# Designing a minibinder for RuvC

How can a small protein grip a surface where charged side chains, which water already satisfies, lie among nonpolar groups and exposed backbone? That is the problem posed by this site on RuvC, a crossover junction endodeoxyribonuclease from Bacteria candidate phyla. All structures and binding outcomes here are computed, not measured.

Target sequence: MKVLGIDPGLATTGYAVIQEGGSSSLNRMKVLEAGVIRTPPGDPIPQRLKSIYDEVVRLIEEYQPQALAVEQLFFNQNVTTAMVVSQARGVVLLAAHCLQVESYTPLEVKRQISGYGRAKKPQIQAMVQRLLGLRELPKPDDAADALAVALCHLLRYRSKLSPLRKRR

Starting minibinder, 87 residues: DAAREARLEEIAELTGRPVESLRRARILSMELYPAAPDAPDAPDDERVGVLVIRHRRGPGGSRESVRYFPVPQASLAVLDRAIEALR

Predicted structure:
């Protein structure tokens, strides 16, 4: 299974493409690409949103993922920021309309990766790095956050096929 | 310049990428790693290292990305020399 993970944002949208490994003796999740889509702050918002849309379409065409995993907005501490991020998220959803789409809150991501919804960010990052077999997480943090969202989806997909919900 | 182009062609061949994609990308760094040590039960002929390329992609460099290419263990020495020659 190949997943496109997205951490939406107008200035910076994080993305990651990961897949289940495990031909031959290696049965690990693999990162194919991780990075960010940047838009210039001097450009009009509609053009910035189109740029995000176009790049997500290109990623889908290049990698042919089966699913989009996208971060759910549930931070209402700054209405202006939430509105702008919601616009970027909406454009991402539109670009991926032909895919299976799953949304995850930050708490759901943390819980799925560490089993503990209040784990600190460095703990989550260390778990993501270990589970994906990376020597270091990509920067900026937006790319690492997208990796975490995509990883959360893959772990949930495995959980539907196995008793990963049981503690081990 | 001709030496540089020959090195890009070697890297493209060993990674299965069209050389044009490397030529047009703004490559920021290339790092080569041997097969992960946490897979000790893999036969040596099945071990895969990874080439990590950090670069800018997309119109005007709008995408900043890290790409990961599995590479056979046997290719590591050739790739390491090609990468070093590009520096």
């Amino acid at each position: 299974m190949k997943v496109l993970g997205i951490d939406p944002g107008l200035a910076t949208t994080g993305y990651a493409v990961i897949q289940e490994g495990g031909s031959s003796s290696l049965n690990r999740m693999k990162v194919l690409e991780a990075g960010v889509i940047r838009t210039p702050p001097g450009d009009p918002i509609p053009q910035r949103l189109k740029s995000i849309y176009d790049e997500v379409v290109r990623l889908i065409e290049e990698y042919q993922p089966q699913a989009l995993a996208v971060e759910q907005l549930f931070f209402n501490q700054n209405v202006t920021t939430a509105m702008v991020v919601s616009q970027a998220r909406g454009v991402v959803l539109l670009a991926a309309h032909c895919l299976q789409v799953e949304s995850y809150t930050p708490l759901e991501v943390k819980r799925q990766i560490s089993g503990y919804g209040r784990a600190k960010k460095p703990q989550i990052q260390a778990m993501v790095q270990r589970l994906l077999g990376l020597r270091e997480l990509p920067k900026p943090d937006d790319a690492a956050d997208a990796l975490a969202v995509a990883l959360c989806h893959l772990l949930r997909y495995r959980s539907k096929l196995s008793p990963l919900r049981k503690r081990r | 310049d001709a030496a540089r182009e020959a090195r890009l062609e070697e890297i493209a061949e060993l990674t299965g990428r069209p050389v044009e994609s490397l030529r047009r990308a703004r490559i920021l760094s290339m790092e080569l790693y041997p097969a992960a040590p946490d897979a000790p039960d893999a036969p040596d002929d099945e071990r895969v290292g990874v080439l990590v390329i950090r670069h800018r992609r997309g119109p005007g460099g709008s995408r900043e990305s890290v790409r990961y290419f599995p590479v056979p263990q046997a290719s590591l020495a050739v790739l390491d020399r090609a990468i070093e020659a590009l520096r």

The binder's third strand initially runs along a target strand, making backbone hydrogen bonds to the target's Leu32, Ala34 and Val36. Every mutation is in the binder, and each variant is compared with the reference, the best design up to that point.

## The third strand and its surroundings

What follows from changing Leu14 to Ala in the first helix and Pro70 to Tyr in the third strand?

Prediction: Binding is much stronger, and this variant becomes the reference. Neither Pro70 nor either residue at 14 makes steady target contact. Tyr70 rests against the target's Lys30 and hydrogen-bonds to the backbone of its Val31. A ring suits lysine's nonpolar stem, so tyrosine is the likelier contributor.

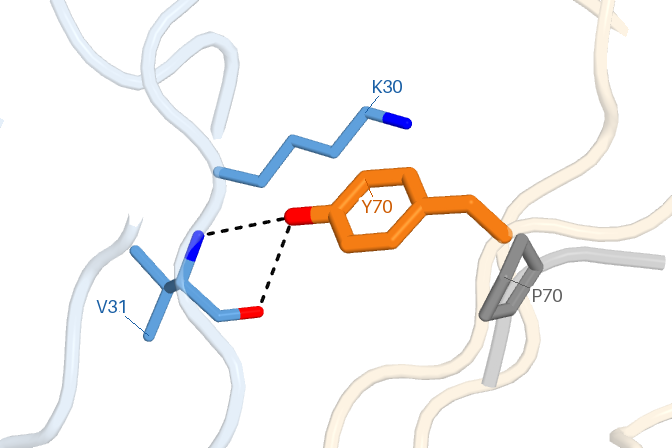
Pro70 to Tyr near target Lys30 and Val31, with the old side chain gray, the new one orange and target residues blue. Only one of the repeated predictions is pictured each time, with dashes for its possible hydrogen bonds; the description keeps to bonds found in a majority of the models.

What if Leu8 to Arg, in the first helix, accompanies Tyr70 to Pro?

Prediction: The calculation disfavors the pair. Position 8 has no steady target contact either way, while proline gives up both of tyrosine's contacts, supporting the inference that Tyr70 matters.

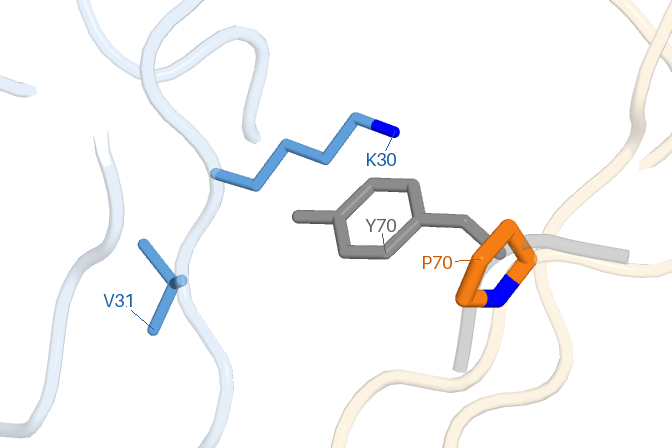
Tyr70 to Pro beside target Lys30 and Val31.

How does the binder respond to Tyr33 to Leu, Arg54 to Trp and Glu64 to Gln, one in each strand?

Prediction: Binding is far weaker, and the complex cannot be modelled with confidence. In the reference, Tyr33 lies against target Arg135, Arg54 forms a salt bridge with target Glu136, and Glu64 pairs its backbone with target Val36. Removing a ring and two charges may be too much, but the effects cannot be separated.

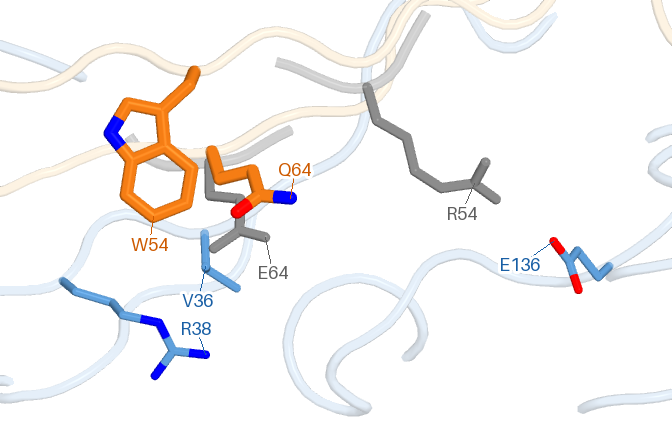
Glu64 to Gln and Arg54 to Trp, with target Val36, Arg38 and Glu136.

What about Asp38 to Leu and Pro59 to Val in the loops, with Tyr68 to Gln in the third strand?

Prediction: The calculation strongly disfavors them. The loop positions, previously marginal, gain contacts: Leu38 with target Leu26 and Arg28, Val59 with target Glu55. However, Tyr68 nestled against target Val31, Leu32 and Leu134 and paired with the Leu32 backbone. Gln68 only hydrogen-bonds to the backbone of target Gly133, suggesting that a polar amide poorly serves this greasy patch.

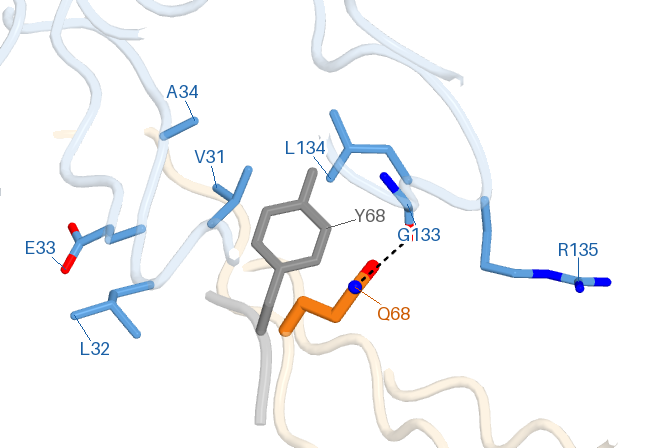
Tyr68 to Gln among target Val31, Leu32, Gly133 and Leu134.

Do Tyr33 to Glu and Arg67 to His, in the first and third strands, make a difference?

Prediction: Binding is essentially unchanged. The binder's Glu33 still leans on target Arg135 and adds a hydrogen bond to its backbone. His67 trades a salt bridge with target Glu62 for hydrogen bonds to target Glu33 and Tyr63. These exchanges may balance, and the reference stands.

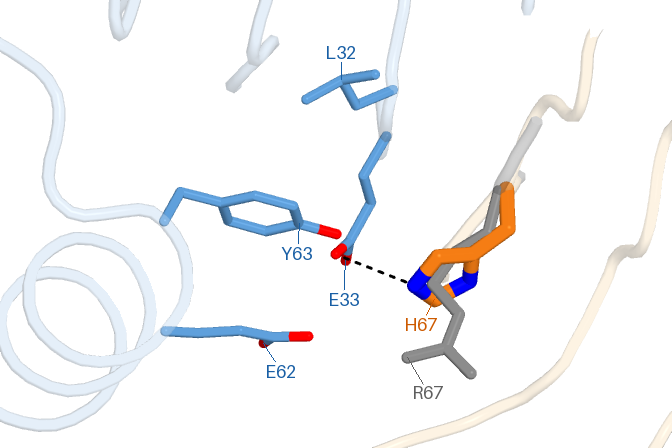
Arg67 to His near target Glu33, Glu62 and Tyr63.

What happens with Tyr68 to Ile and Tyr70 to Trp, both in the third strand?

Prediction: Binding is much weaker. Ile68 still touches target Val31 and Leu134 but loses the packing and backbone bond with Leu32. Trp70 keeps target Lys30 but loses the hydrogen bond to Val31. Nonpolar bulk alone seems insufficient; shape and hydrogen bonding probably count too.

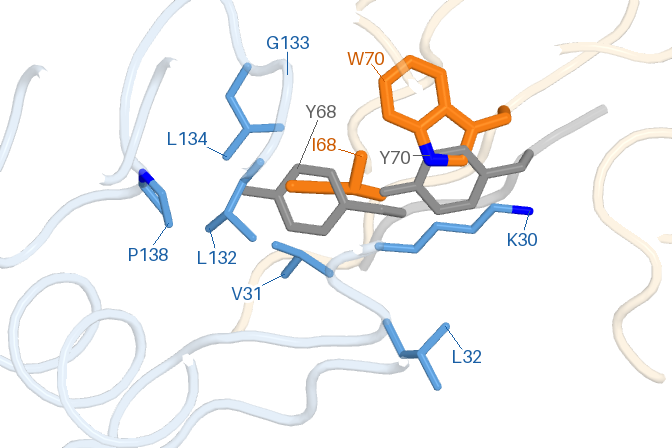
Tyr68 to Ile and Tyr70 to Trp, with target Lys30, Val31, Leu32 and Leu134.

## The loops and neighboring strands

How do two loop mutations, Glu46 to Lys and Ser62 to Asn, fare?

Prediction: The calculation favors them, and both enter the reference. Position 46 exchanges a hydrogen bond to target Ser25 for a glancing contact with Leu26. Asn62 makes the same backbone bond to target Arg38 as serine did. These contacts do not explain the gain.

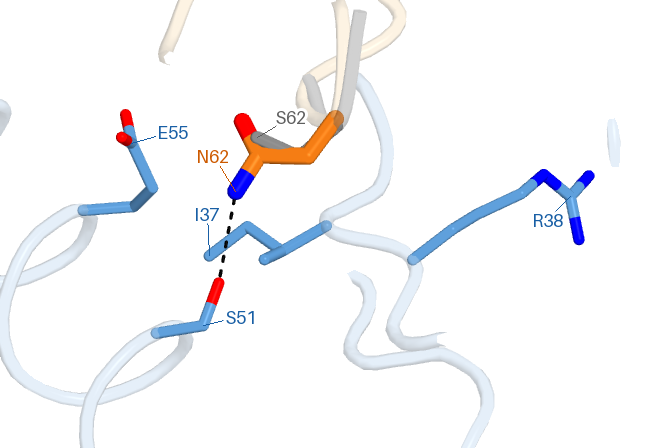
Ser62 to Asn near target Arg38 and Glu55.

What comes of Glu31 to Ser in the first strand, together with Asn62 to Val and Tyr68 to Phe?

Prediction: The set is predicted to impair binding. Ser31 removes a negative charge near target Glu136, Val62 keeps its backbone bond and adds packing on target Glu55, and Phe68 preserves tyrosine's contacts. The binder's Arg63 loses a hydrogen bond to target Tyr15, but so do some neutral variants, leaving the cause unclear.

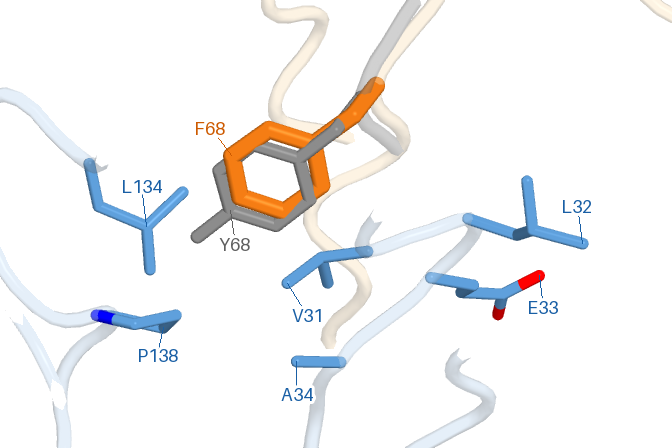
Tyr68 to Phe beside target Val31, Leu32 and Leu134.

What is the effect of Tyr33 to His and Arg57 to Lys, in the first and second strands?

Prediction: The calculation shows no real preference. His33 loses tyrosine's hydrogen bond to the target Arg135 backbone but packs against Arg135 and Glu136. Lys57 retains the salt bridges to target Glu33 and Glu62, as either cation can. Neither mutation is kept.

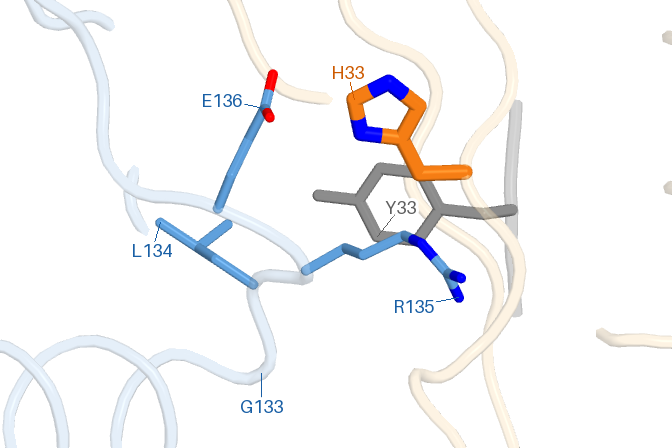
Tyr33 to His near target Arg135 and Glu136.

And Lys46 to Glu with Gly58 to Ala, both in loops?

Prediction: Binding stays about level, so the reference remains. Either charge at 46 merely grazes target Leu26, and position 58 shifts from brushing target Glu55 to brushing Glu33. The binder's Arg57 loses both salt bridges while its Arg67 gains one with target Glu33, perhaps partly compensating.

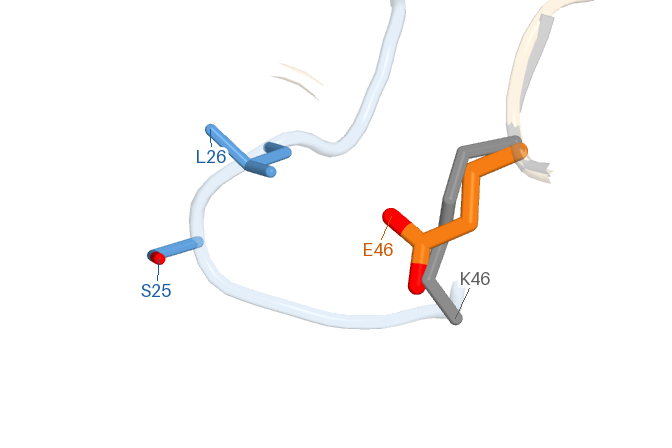
Lys46 to Glu near target Ser25 and Leu26.

Where do the loop mutations Asp38 to Glu and Pro59 to Ala lead?

Prediction: They leave binding much the same and are not retained. Both original residues scarcely reach the target. The longer Glu38 packs on target Arg28 and hydrogen-bonds to its backbone, while Ala59 makes a backbone hydrogen bond to target Glu55. Such peripheral bonds may only replace bonds to water.

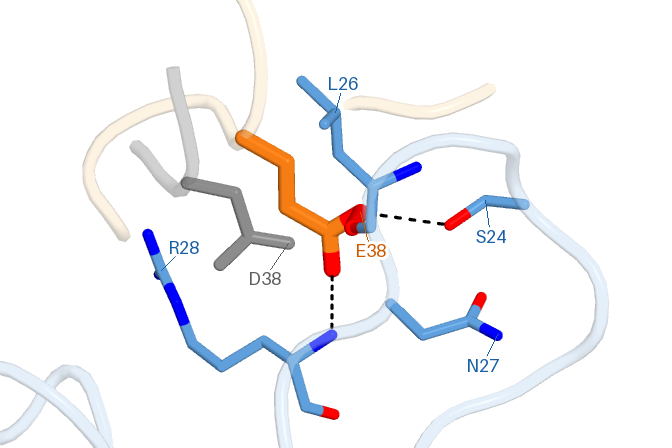
Asp38 to Glu near target Asn27 and Arg28.

## The strand pairing and the adjacent target loop

How does the third strand take Glu64 to Asp, Ser65 to Val and Tyr70 to Glu?

Prediction: Binding is weaker. The shorter Asp64 keeps its salt bridge to target Arg38 but no longer packs against it. Val65 cannot make serine's hydrogen bond to target Glu33. Glu70 pairs with target Lys30, giving up the ring packing and the bond to Val31. The new salt bridge apparently cannot cover the combined losses.

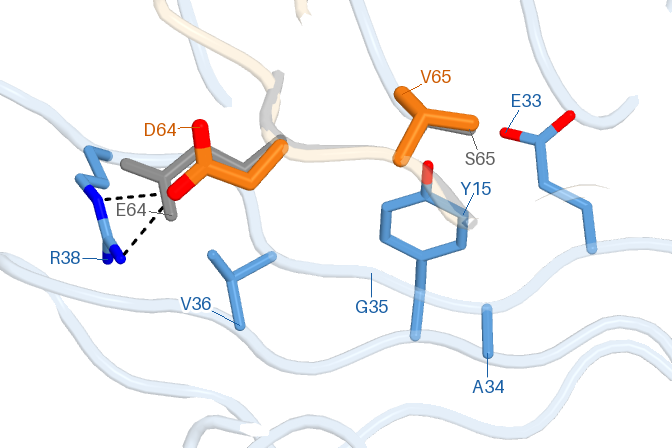
Glu64 to Asp and Ser65 to Val, with target Glu33, Val36 and Arg38.

What results from Ala36 to Phe and Lys46 to Asp in the loops, plus Arg67 to Leu in the third strand?

Prediction: This combination is predicted to improve binding and becomes the reference. Ala36 had no steady contact, whereas Phe36 settles against target Arg28, Leu132 and Gly133 and makes a backbone bond with Gly133. Asp46 stays peripheral, and Leu67 packs on target Glu33 as arginine did. The newly covered surface points to phenylalanine, though its effect is not isolated.

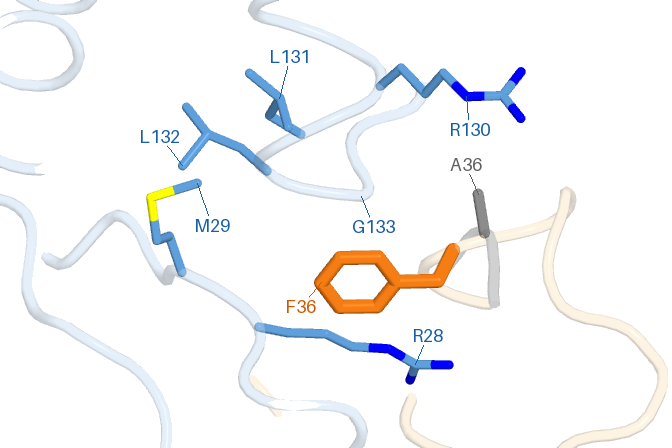
Ala36 to Phe beside target Arg28, Leu132 and Gly133.

What if Phe36 to Ala is combined with Tyr68 to Phe?

Prediction: The variant is disfavored by the calculation. Ala36 only skims target Arg28, losing the other contacts. Phe68 keeps its backbone bond to target Leu32 but stops packing against it. The result fits a role for the ring at 36, although both variants carrying Phe68 have weaker predicted binding.

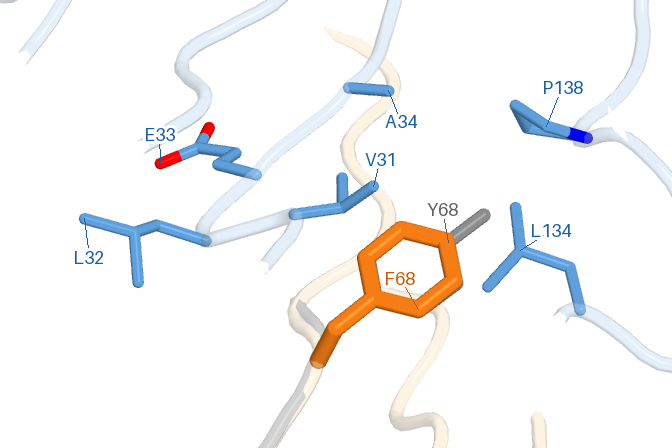
Tyr68 to Phe with target Val31, Leu32 and Leu134.

## The second strand and the turn beside it

What do Leu51 to Asn in the second strand and Asn62 to Ser in the turn do?

Prediction: Binding is far weaker. Position 51 has no steady target contact before or after, and Ser62 keeps the backbone bond to target Arg38. Yet the binder shifts, and its Tyr33 loses contacts with target Leu134 and the Arg135 backbone. Leucine may support the binder's own fold in a way polar asparagine cannot.

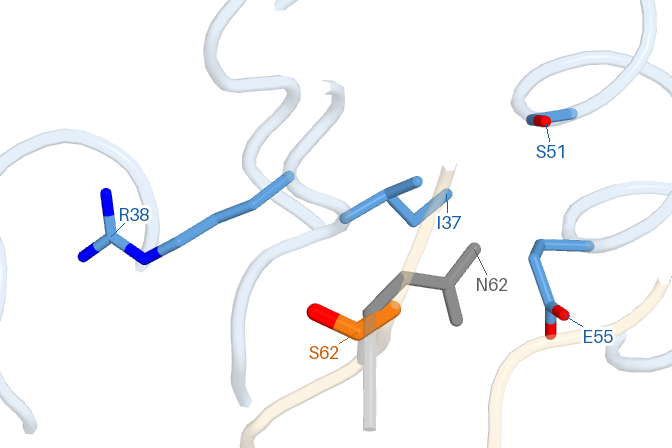
Asn62 to Ser near target Arg38 and Glu55.

What if Asn62 to Ser comes with Ile53 to Arg, in the second strand?

Prediction: The pair is predicted to impair binding severely. Ser62 again holds target Arg38. Unlike isoleucine, Arg53 reaches the target, forming a salt bridge with Glu136, but the binder moves and its Phe36 loses the backbone bond to target Gly133. Isoleucine may likewise help hold the binder's shape.

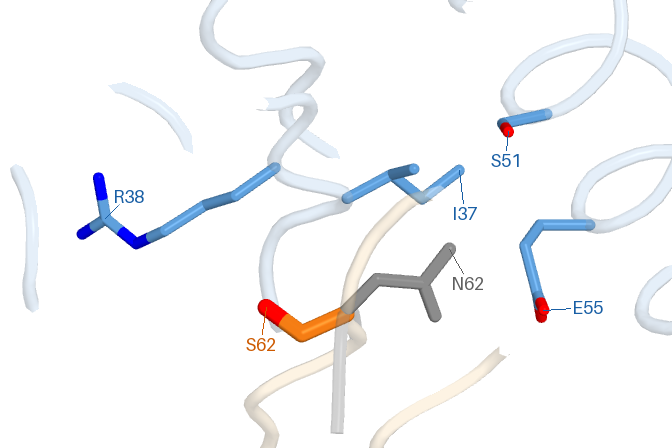
Asn62 to Ser with target Ile37, Arg38 and Glu55.

And if Asn62 to Ser is paired with Gly58 to Arg in the same loop?

Prediction: Binding hardly changes, and the reference stays. Where glycine just touched target Glu55, the new arginine forms a salt bridge, but it also presses against the target's like-charged Arg58, so the effects may cancel. Ser62 keeps its backbone bond and is tolerated here, which suggests that the preceding large losses stem mainly from positions 51 and 53.

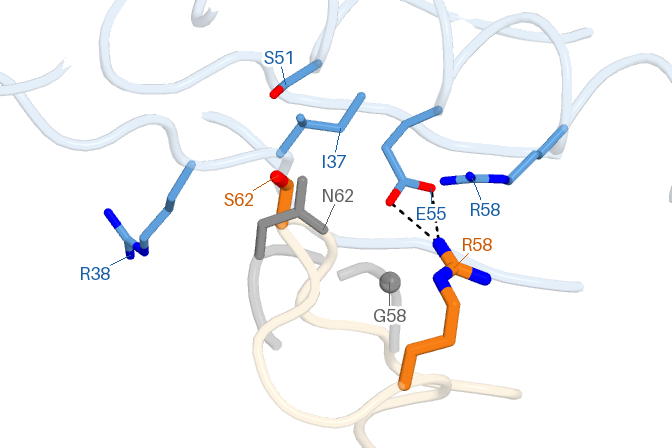
Asn62 to Ser and Gly58 to Arg, with target Arg38, Glu55 and Arg58.

## What this target wants

The best design overall carries Leu14 to Ala, Ala36 to Phe, Glu46 to Asp, Ser62 to Asn, Arg67 to Leu and Pro70 to Tyr. Its predicted binding is much stronger than the starting design's, and its interface is modelled confidently.

Final sequence: DAAREARLEEIAEATGRPVESLRRARILSMELYPAFPDAPDAPDDDRVGVLVIRHRRGPGGNRESVLYFYVPQASLAVLDRAIEALR

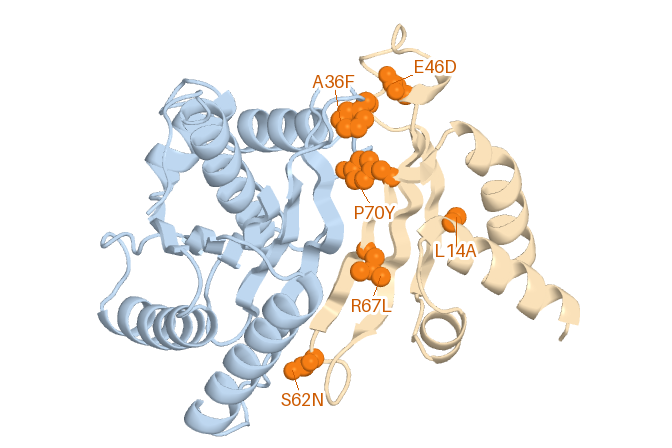
The final complex, with the target pale blue, the binder pale orange and side chains that differ from the start as orange spheres.

The predictions favor a paired strand, with binder positions 62, 64, 66 and 68 making backbone bonds to target Arg38, Val36, Ala34 and Leu32. Aromatic side chains appear to anchor one end: Tyr68 against target Val31, Leu32 and Leu134, Tyr70 against target Lys30 and Val31, and Phe36 against target Arg28, Leu132 and Gly133.

Complementary charges accompany this pairing. The binder's Arg57 and Arg63 face the target's acidic patch of Glu33, Glu55 and Glu62, while its Glu64 meets target Arg38. Binder positions 33, 46 and 67 seem more permissive.

The calculations argue against replacing the tyrosines at 68 and 70, or putting polar residues in place of the binder's Leu51 and Ile53, though each was tested alongside other mutations. They also give little reason to add a peripheral hydrogen bond or salt bridge at the expense of aromatic packing or the binder's shape.